The target is Holo, from an unclassified Streptomyces.

Target sequence: MSRPVTQVKEWILRRHPDRSDIPADLDLIENRLIDSLAFAEFLFLLEELSGRSIDRDNLQVDDFRTLTSIEEKFLGVVAR

Starting antibody Fv, numbered sequentially along each chain: VH: QVQLQHSGGGLEQPGGSLRISCAASGFTLEEVDMSWVRQAPGKGLQWVSTISSIFNYIHYADSVRGRFTVSRDTSKNMVYLQMNSLRVEDTALYYCVKEDEDGDFWGQGTLVTVSS VL: DIQMTQSPATLSVSPGETVTLSCRASQSIDRLDAWYRHKAGQAPMILVSGASNLASGAPARFSGSGYGTEFTLTITSLQSEDFAVYYCLQTYESPYTFGQGTKVEVK

Here is the predicted structure of the unmutated complex.
């Protein structure tokens, strides 16, 4: 099964068919890959993939800037 | 009908400050990205800044970072560009732009002139 | 920063001709964000988005192509309103950058 961060990338790409890939360091907010209309659904995806609840009252923009940041903040418990 | 109405342009001295405005109608301002783009006399188009619909995150061209501030007031459907520490090279026609997946919509622009 | 270089800088042509304008990115990008036509005294008009998608309201005589670093805009059967300056824009990475423009002028 694919890594959780790969599933996040694929979810974003499905919403942006004119983009073929997202580099891990690409800024998702500045490049309009996440917007307000999809954000609640995106948070739900992260909760499903991580198995953890996300505190919606304490969101930090820097945690959502890149796939790397999302992985480290929300998906970073590595199963071995 | 999407409309973007500019105001607030004019003449200012180097080191001065000016705020320009863009009044929006026909769409929900907080749901879209809004940008400022400028064109200096005899020059091409230059992106200035974008305010994201998410987190109200703002990013700027290097030439204006630290001097310009974008904001929006959703209760008045207004986007603002606060320009501080103005330089002669900031002289330009300034457009506000509504970003959309299907295209974009440009206001008519407002002229800012920075001269001694 | 990604630099966008347009060629030619100026193109002198007659109405009814077909022309191709070029835009090159300094590093690989996926798809070009947009092509614009800018007539003096008017706001820029989007013609093509995502390298190849004709924008709503843009005339069918415009088409775009390209991927990676090389992008083109083709204008078939030039009309009087097509004598203008054309810009390409990348938004693949911040800061967003326009090409320097191609002026299309009447011969």
């Amino acid at each position: 099964m694919s890594r959780p961060v790969t599933q996040v990338k694929e979810w974003i790409l499905r919403r942006h068919p004119d983009r073929s890939d997202i580099p891990a360091d690409l800024d998702l907010i500045e490049n309009r890959l996440i917007d307000s209309l999809a954000f609640a659904e995106f948070l739900f995806l992260l909760e499903e993939l991580s198995g953890r609840s996300i505190d919606r009252d304490n969101l930090q923009v820097d945690d959502f800037r890149t796939l790397t940041s999302i992985e480290e903040k929300f998906l970073g418990v590595v199963a071995r | 009908q999407v409309q973007l109405q500019h105001s607030g342009g004019g003449l200012e001295q180097p080191g001065g400050s000016l705020r320009i405005s863009c009044a929006a109608s026909g769409f929900t301002l907080e749901e879209v990205d809004m940008s400022w783009v400028r064109q200096a006399p005899g020059k091409g188009l230059q992106w200035v800044s974008t305010i994201s619909s998410i987190f109200n995150y703002i990013h700027y061209a290097d030439s204006v970072r630290g001097r310009f501030t974008v904001s929006r007031d959703t209760s008045k459907n207004m986007v603002y560009l606060q320009m501080n520490s103005l330089r002669v090279e900031d002289t330009a026609l300034y457009y506000c732009v509504k970003e959309d997946e299907d295209g974009d919509f440009w206001g008519q622009g407002t002229l800012v002139t920075v001269s001694s | 920063d990604i630099q966008m270089t347009q060629s030619p800088a100026t193109l002198s042509v007659s109405p009814g001709e077909t022309v191709t304008l070029s835009c090159r990115a300094s590093q690989s990008i996926d798809r070009l964000d947009a092509w614009y036509r800018h007539k003096a005294g008017q706001a820029p008009m989007i013609l093509v988005s995502g390298a190849s998608n004709l924008a709503s309201g843009a005339p069918a005589r415009f088409s775009g192509s390209g991927y990676g670093t090389e992008f083109t805009l083709t204008i078939t059967s030039l009309q009087s309103e097509d004598f203008a300056v054309y810009y390409c824009l990348q938004t693949y990475e911040s800061p967003y950058t326009f090409g320097q423009g191609t002026k299309v002028e009447v011969k």

None of these binders has been made or assayed, so every structure and binding effect here is a prediction.

## Variant 1

VL L32A raises predicted affinity and becomes the current lead. The CDR-L1 leucine has no stable contact, whereas alanine packs against target D18. VH D33 gains a hydrogen bond to target S36, and VH H59 engages target R32 and the E30 backbone, while VH F55 loses target I29 and VL T91 loses target R32. The smaller side chain may let the Fv settle differently.

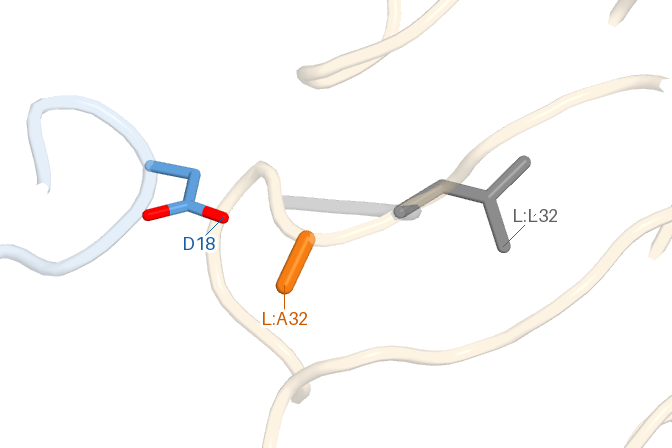
VL L32A beside target D18, with the old binder laid onto the new pose, the old side chain gray, the new one orange and target residues blue. The close-ups each come from a single predicted structure, whose polar contacts are dashed; the text follows the consensus of the predictions, so the two can differ.

## Variant 2

With VH F55R + VL D30N + VL R31H, predicted affinity falls sharply, and the lead is unchanged. No reliable pose emerges. In the lead, VH F55 rests on a largely nonpolar patch of target F39, L59, Q60, V61 and F64, while VL D30 and R31 hold target D18 to S20. Arginine probably suits that patch poorly, though the swaps cannot be judged separately.

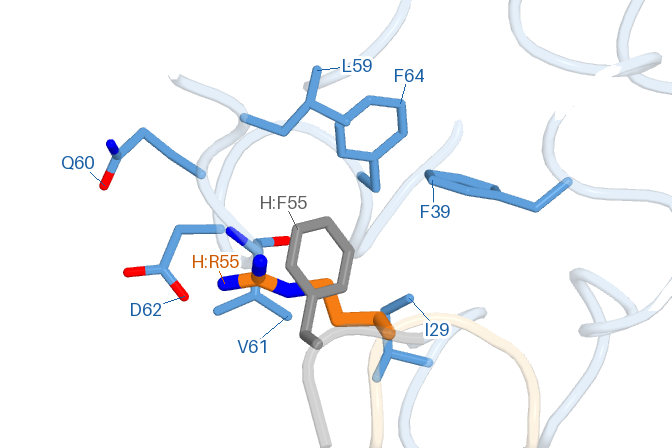
VH F55R laid onto the earlier design's pose, near target F39, L59, V61 and F64.

## Variant 3

VH I54H causes a large fall in predicted affinity and is dropped. The CDR-H2 isoleucine packs against target I34, S36 and F39; with histidine, the complex cannot be modelled with confidence. A polar ring seems a poor substitute for an aliphatic side chain here.

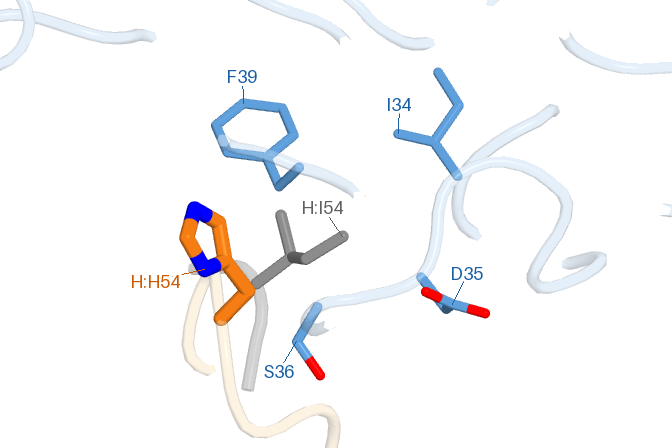
VH I54H with target I34, D35, S36 and F39.

## Variant 4

Predicted affinity holds steady with VL S94N, so serine stays. In CDR-L3, a backbone hydrogen bond to target N31 gives way to a hydrogen bond with the target E30 backbone, apparently an even trade.

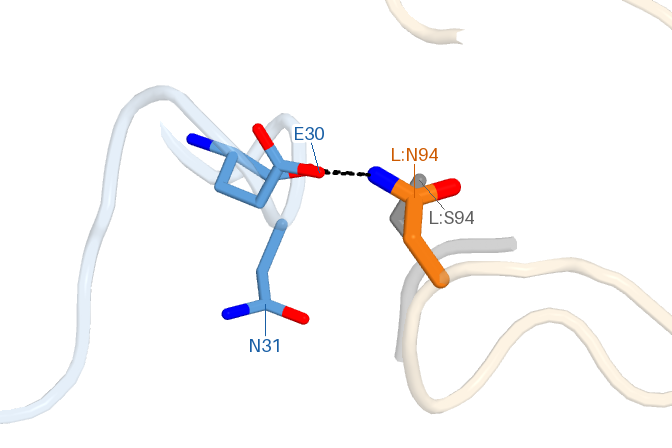
VL S94N with target E30 and N31.

## Variant 5

VH S52L brings a large rise in predicted affinity and takes over as the current lead. Serine only grazes target S36, but leucine packs against target I29 and R32. VH F55 also regains target I29, and VL E93 meets target L26. Added nonpolar packing from CDR-H2 likely outweighs the losses: VH D33 and I54 let go of target S36, and VH H59 of the target E30 backbone.

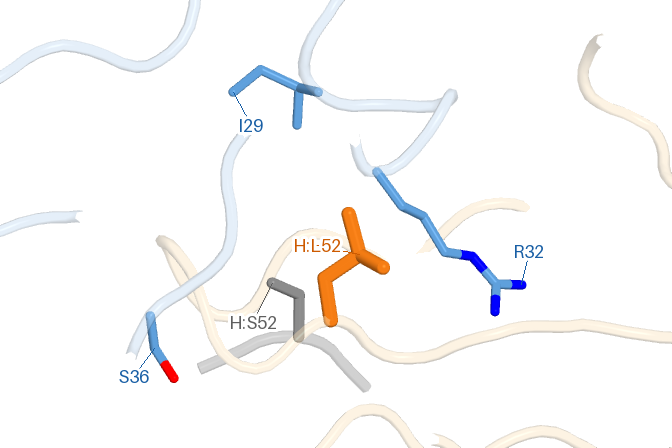
VH S52L with target I29, R32 and S36.

## Variant 6

Predicted affinity rises with VH I54L, which is carried forward. Leucine keeps isoleucine's contacts with target I34 and F39 and adds D35 and S36, although VH T50 loses target R32 and VH F55 loses target I29. Branching farther from the backbone may give a better fit while keeping the position nonpolar.

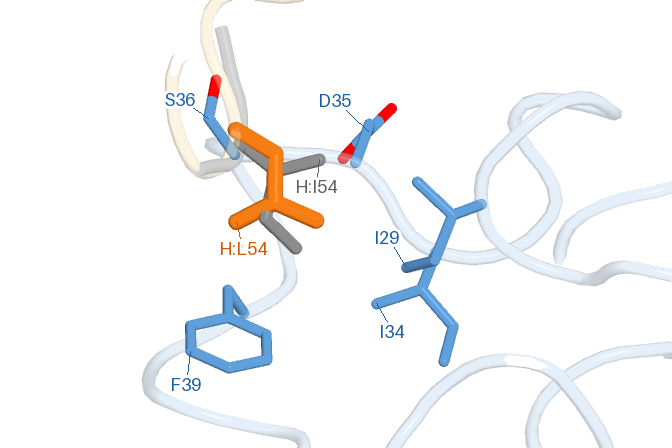
VH I54L with target I29, I34, D35, S36 and F39.

## Variant 7

For VH L54I + VL R31Y + VL Y92R, predicted affinity falls steeply, and the current lead stands. VH I54 keeps the leucine's contacts and adds target I29, and VL Y31 holds target D18 as arginine did. VL R92 retains its contacts with target R19 but puts a positive charge beside it. VL D30 gains packing on target S20, while VH Y57 loses target V61. Repulsion may contribute, as may undoing the previous swap.

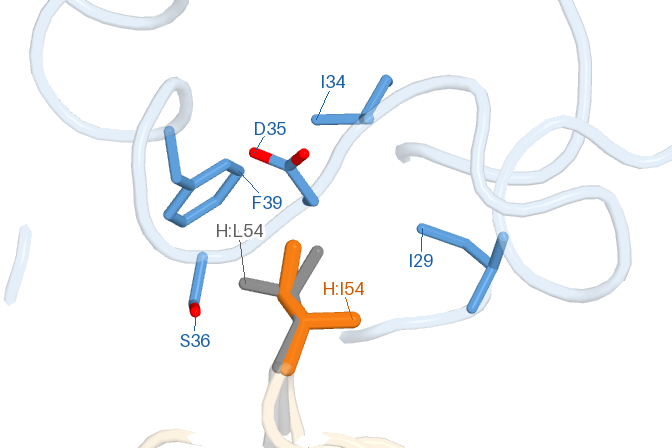
VH L54I with target I29, I34, D35, S36 and F39.

## Variant 8

VH S53A + VH N56S + VL Y96P lifts predicted affinity, and all three swaps enter the current lead. VH A53 gives up serine's hydrogen bond to target S36, and VL P96 gives up tyrosine's to the target N31 backbone. VH 56 makes no lasting contact either way, and VH L54 loses target D35. These contacts do not explain the gain, and no single swap can take the credit.

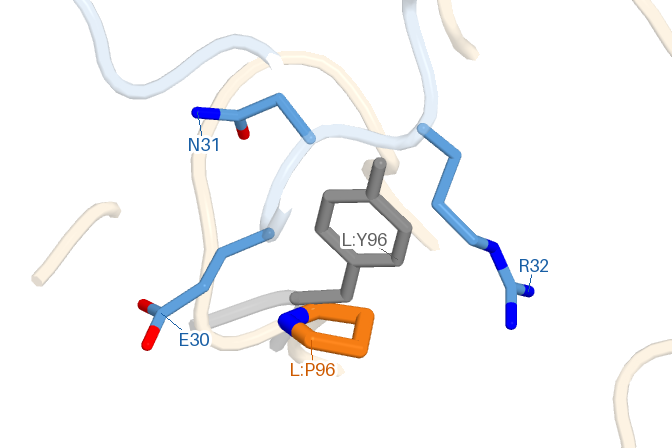
VL Y96P with target E30, N31 and R32.

## Variant 9

VL G50P leaves predicted affinity about level and is not kept. The CDR-L2 glycine just brushes target D18, while proline packs against it, as does VL A32 in this variant. Extra nonpolar contact with an aspartate appears to be worth little.

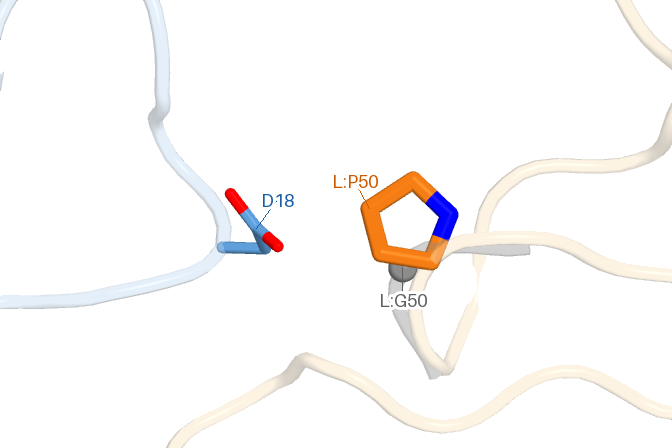
VL G50P beside target D18.

## Variant 10

Predicted affinity falls a long way with VL D30L, so aspartate remains. Both residues pack against target R19, but only aspartate hydrogen-bonds to the side chain and backbone of target S20. Losing those bonds, along with a negative charge near the arginine, is the likely cost.

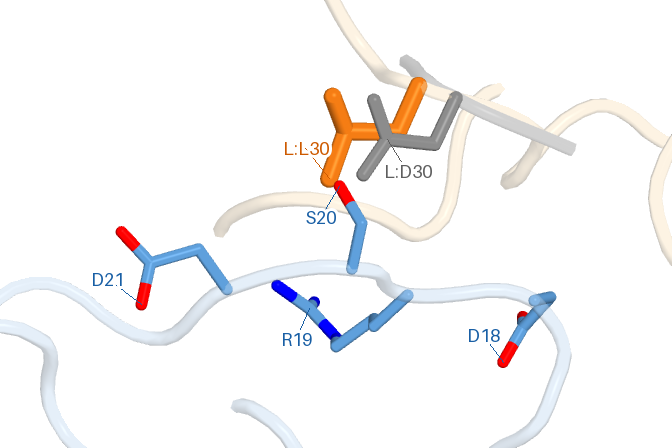
VL D30L with target D18, R19, S20 and D21.

## Variant 11

VH D33S + VH L52K + VL S94M is set aside after a large fall in predicted affinity. The Fv adopts a different pose. VH 33 loses its salt bridge to target R32 and lies loosely by target E10. VH 52 leaves target I29 and R32 to bond with the S20 backbone, and VL 94 moves from target E30 and N31 to D18, R19 and S20. Removing an acid and adding a base around target R32 may together unseat the original pose.

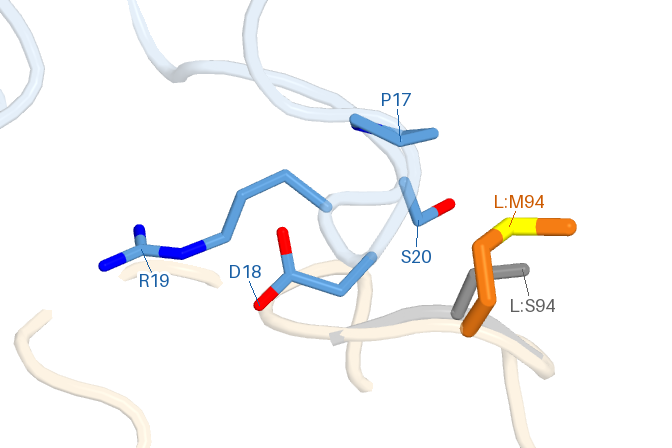
VL S94M with target P17, D18, R19 and S20, the old binder laid onto the new pose.

## Variant 12

VL Y92F makes no real difference to predicted affinity, and tyrosine is retained. Either ring packs against target R19, and the backbone hydrogen bond to that residue survives, so the hydroxyl looks dispensable.

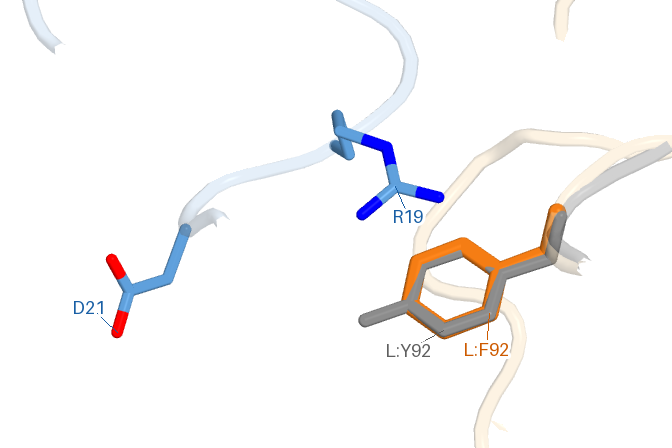
VL Y92F with target R19 and D21.

## Variant 13

With VH S35D, predicted affinity barely moves, and the lead stays as it is. Serine hardly reaches target R32, whereas aspartate forms a salt bridge with it, and VH E101 no longer sits near the like-charged target D35. VH D33 and E99 already pair with that arginine, so another acid may have little to add.

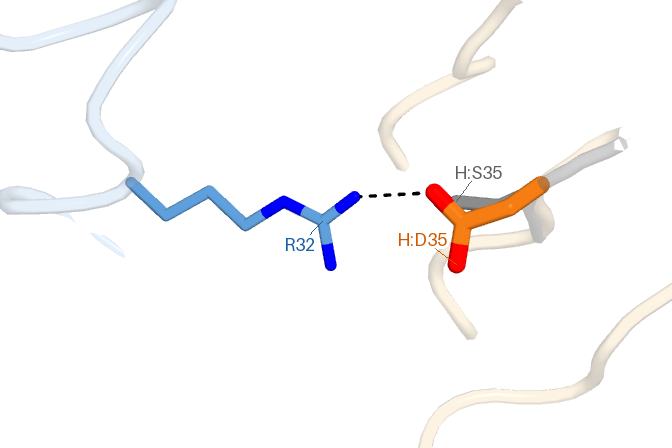
VH S35D beside target R32.

## Variant 14

A steep fall in predicted affinity follows VH L54F + VH E99Q + VL D30N, and none is kept. VH F54 adds target I29 and V61 to the leucine's contacts, and VL N30 preserves the hydrogen bonds to target S20. In CDR-H3, VH Q99 only packs against target R32, where glutamate made a salt bridge. Lost charge near target R32 and R19 is a plausible cause, though the bulkier ring could also be responsible.

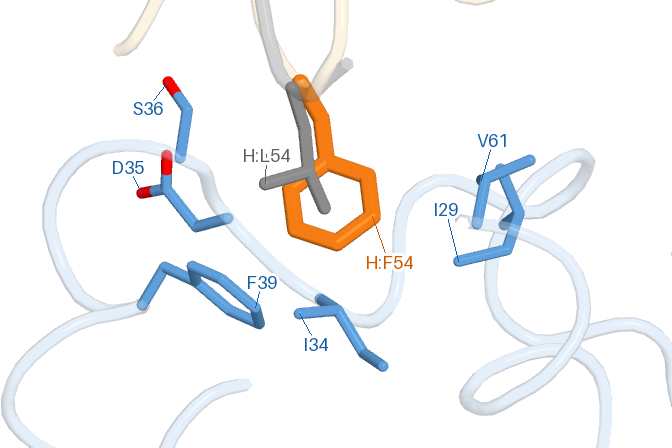
VH L54F with target I29, I34, S36, F39 and V61.

## Variant 15

Predicted affinity is essentially unchanged by VL E93D, so glutamate stays. The shorter acid exchanges packing on target L26 for a hydrogen bond to target N31, suggesting that either contact serves.

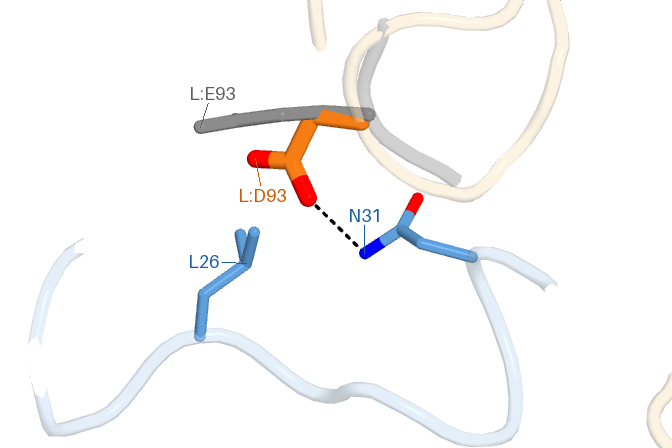
VL E93D with target L26 and N31.

## Variant 16

VH D33W + VH L54W + VH Y57L sends predicted affinity far down and is discarded. The variant has no dependable pose. In the lead, VH D33 pairs with target R32, and VH L54 packs against target I34, S36 and F39. VH Y57 lies across target I29, E30, V61 and R65, hydrogen-bonding to E30 and R65. The new side chains cannot reproduce the salt bridge or tyrosine's bonds, and the tryptophans may crowd the interface.

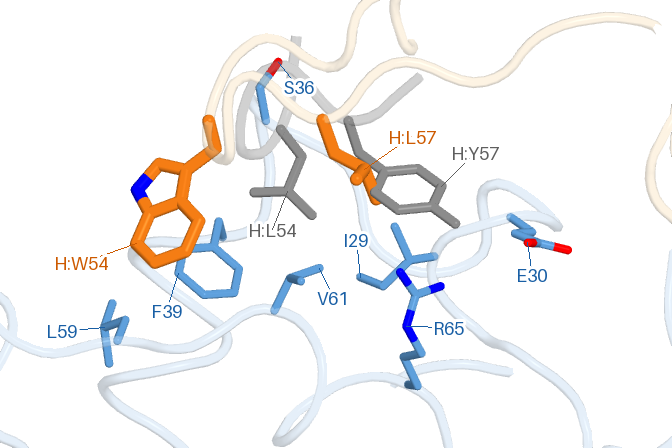
VH Y57L + VH L54W with target I29, E30, S36, F39, V61 and R65.

## Variant 17

Predicted affinity falls heavily with VH L52I + VH Y57R + VL Y92R, leaving the current lead in place. VH I52 keeps target I29 and R32 and adds E30. VH R57 still touches target I29 and V61 but loses the hydrogen bonds to E30 and R65. New contacts form between VH L54 and target D35, and between VL S94 and target E30. Repulsion probably contributes, since VH R57 sits near target R65 and VL R92 near target R19.

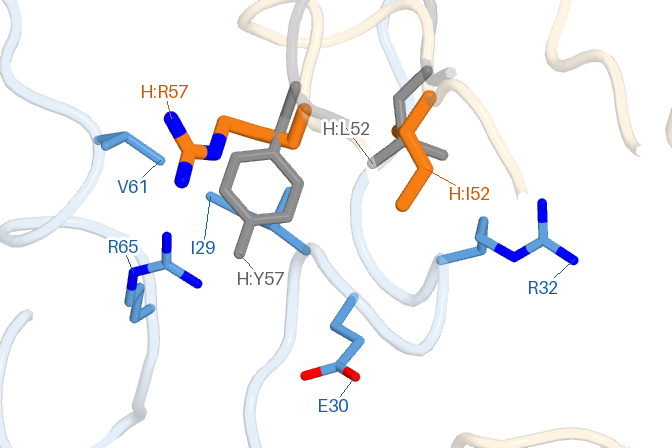
VH Y57R + VH L52I with target I29, E30, R32, V61 and R65.

## The resulting design

The best design overall is variant 8, which carries VH S52L + S53A + I54L + N56S and VL L32A + Y96P. Its predicted affinity is far above the starting design's, and its interface is modelled with confidence.

Final sequence: VH: QVQLQHSGGGLEQPGGSLRISCAASGFTLEEVDMSWVRQAPGKGLQWVSTILALFSYIHYADSVRGRFTVSRDTSKNMVYLQMNSLRVEDTALYYCVKEDEDGDFWGQGTLVTVSS VL: DIQMTQSPATLSVSPGETVTLSCRASQSIDRADAWYRHKAGQAPMILVSGASNLASGAPARFSGSGYGTEFTLTITSLQSEDFAVYYCLQTYESPPTFGQGTKVEVK

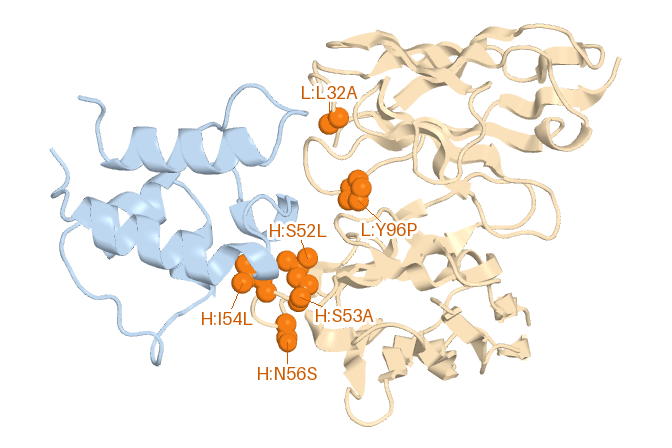
The whole final complex, with the target pale blue, the binder pale orange and side chains that differ from the start as orange spheres.

## What the predictions favor

The predictions favor a largely nonpolar CDR-H2. Leucine at VH 52 covers target I29 and R32, and leucine at VH 54 covers target I34, S36 and F39; each is supported by a single swap. VH F55 rests on the patch around target F39 and F64, and VH Y57 combines packing with hydrogen bonds to target E30 and R65, though both were changed only in combinations.

Around that core, the favored design places acids at VH 33 and 99 for target R32, and a hydrogen-bond acceptor at VL 30 for target S20. A small side chain is preferred at VL 32, and either tyrosine or phenylalanine suits VL 92. VL 50, 93 and 94 and VH 35 accept the individual swaps tried without predicted benefit.

The predictions argue against histidine at VH 54 and leucine at VL 30. With less certainty, because the swaps came in groups, they also disfavor positive charges at VH 52, 55 or 57 or VL 92, large rings at VH 54, and removing the acids that pair with target R32.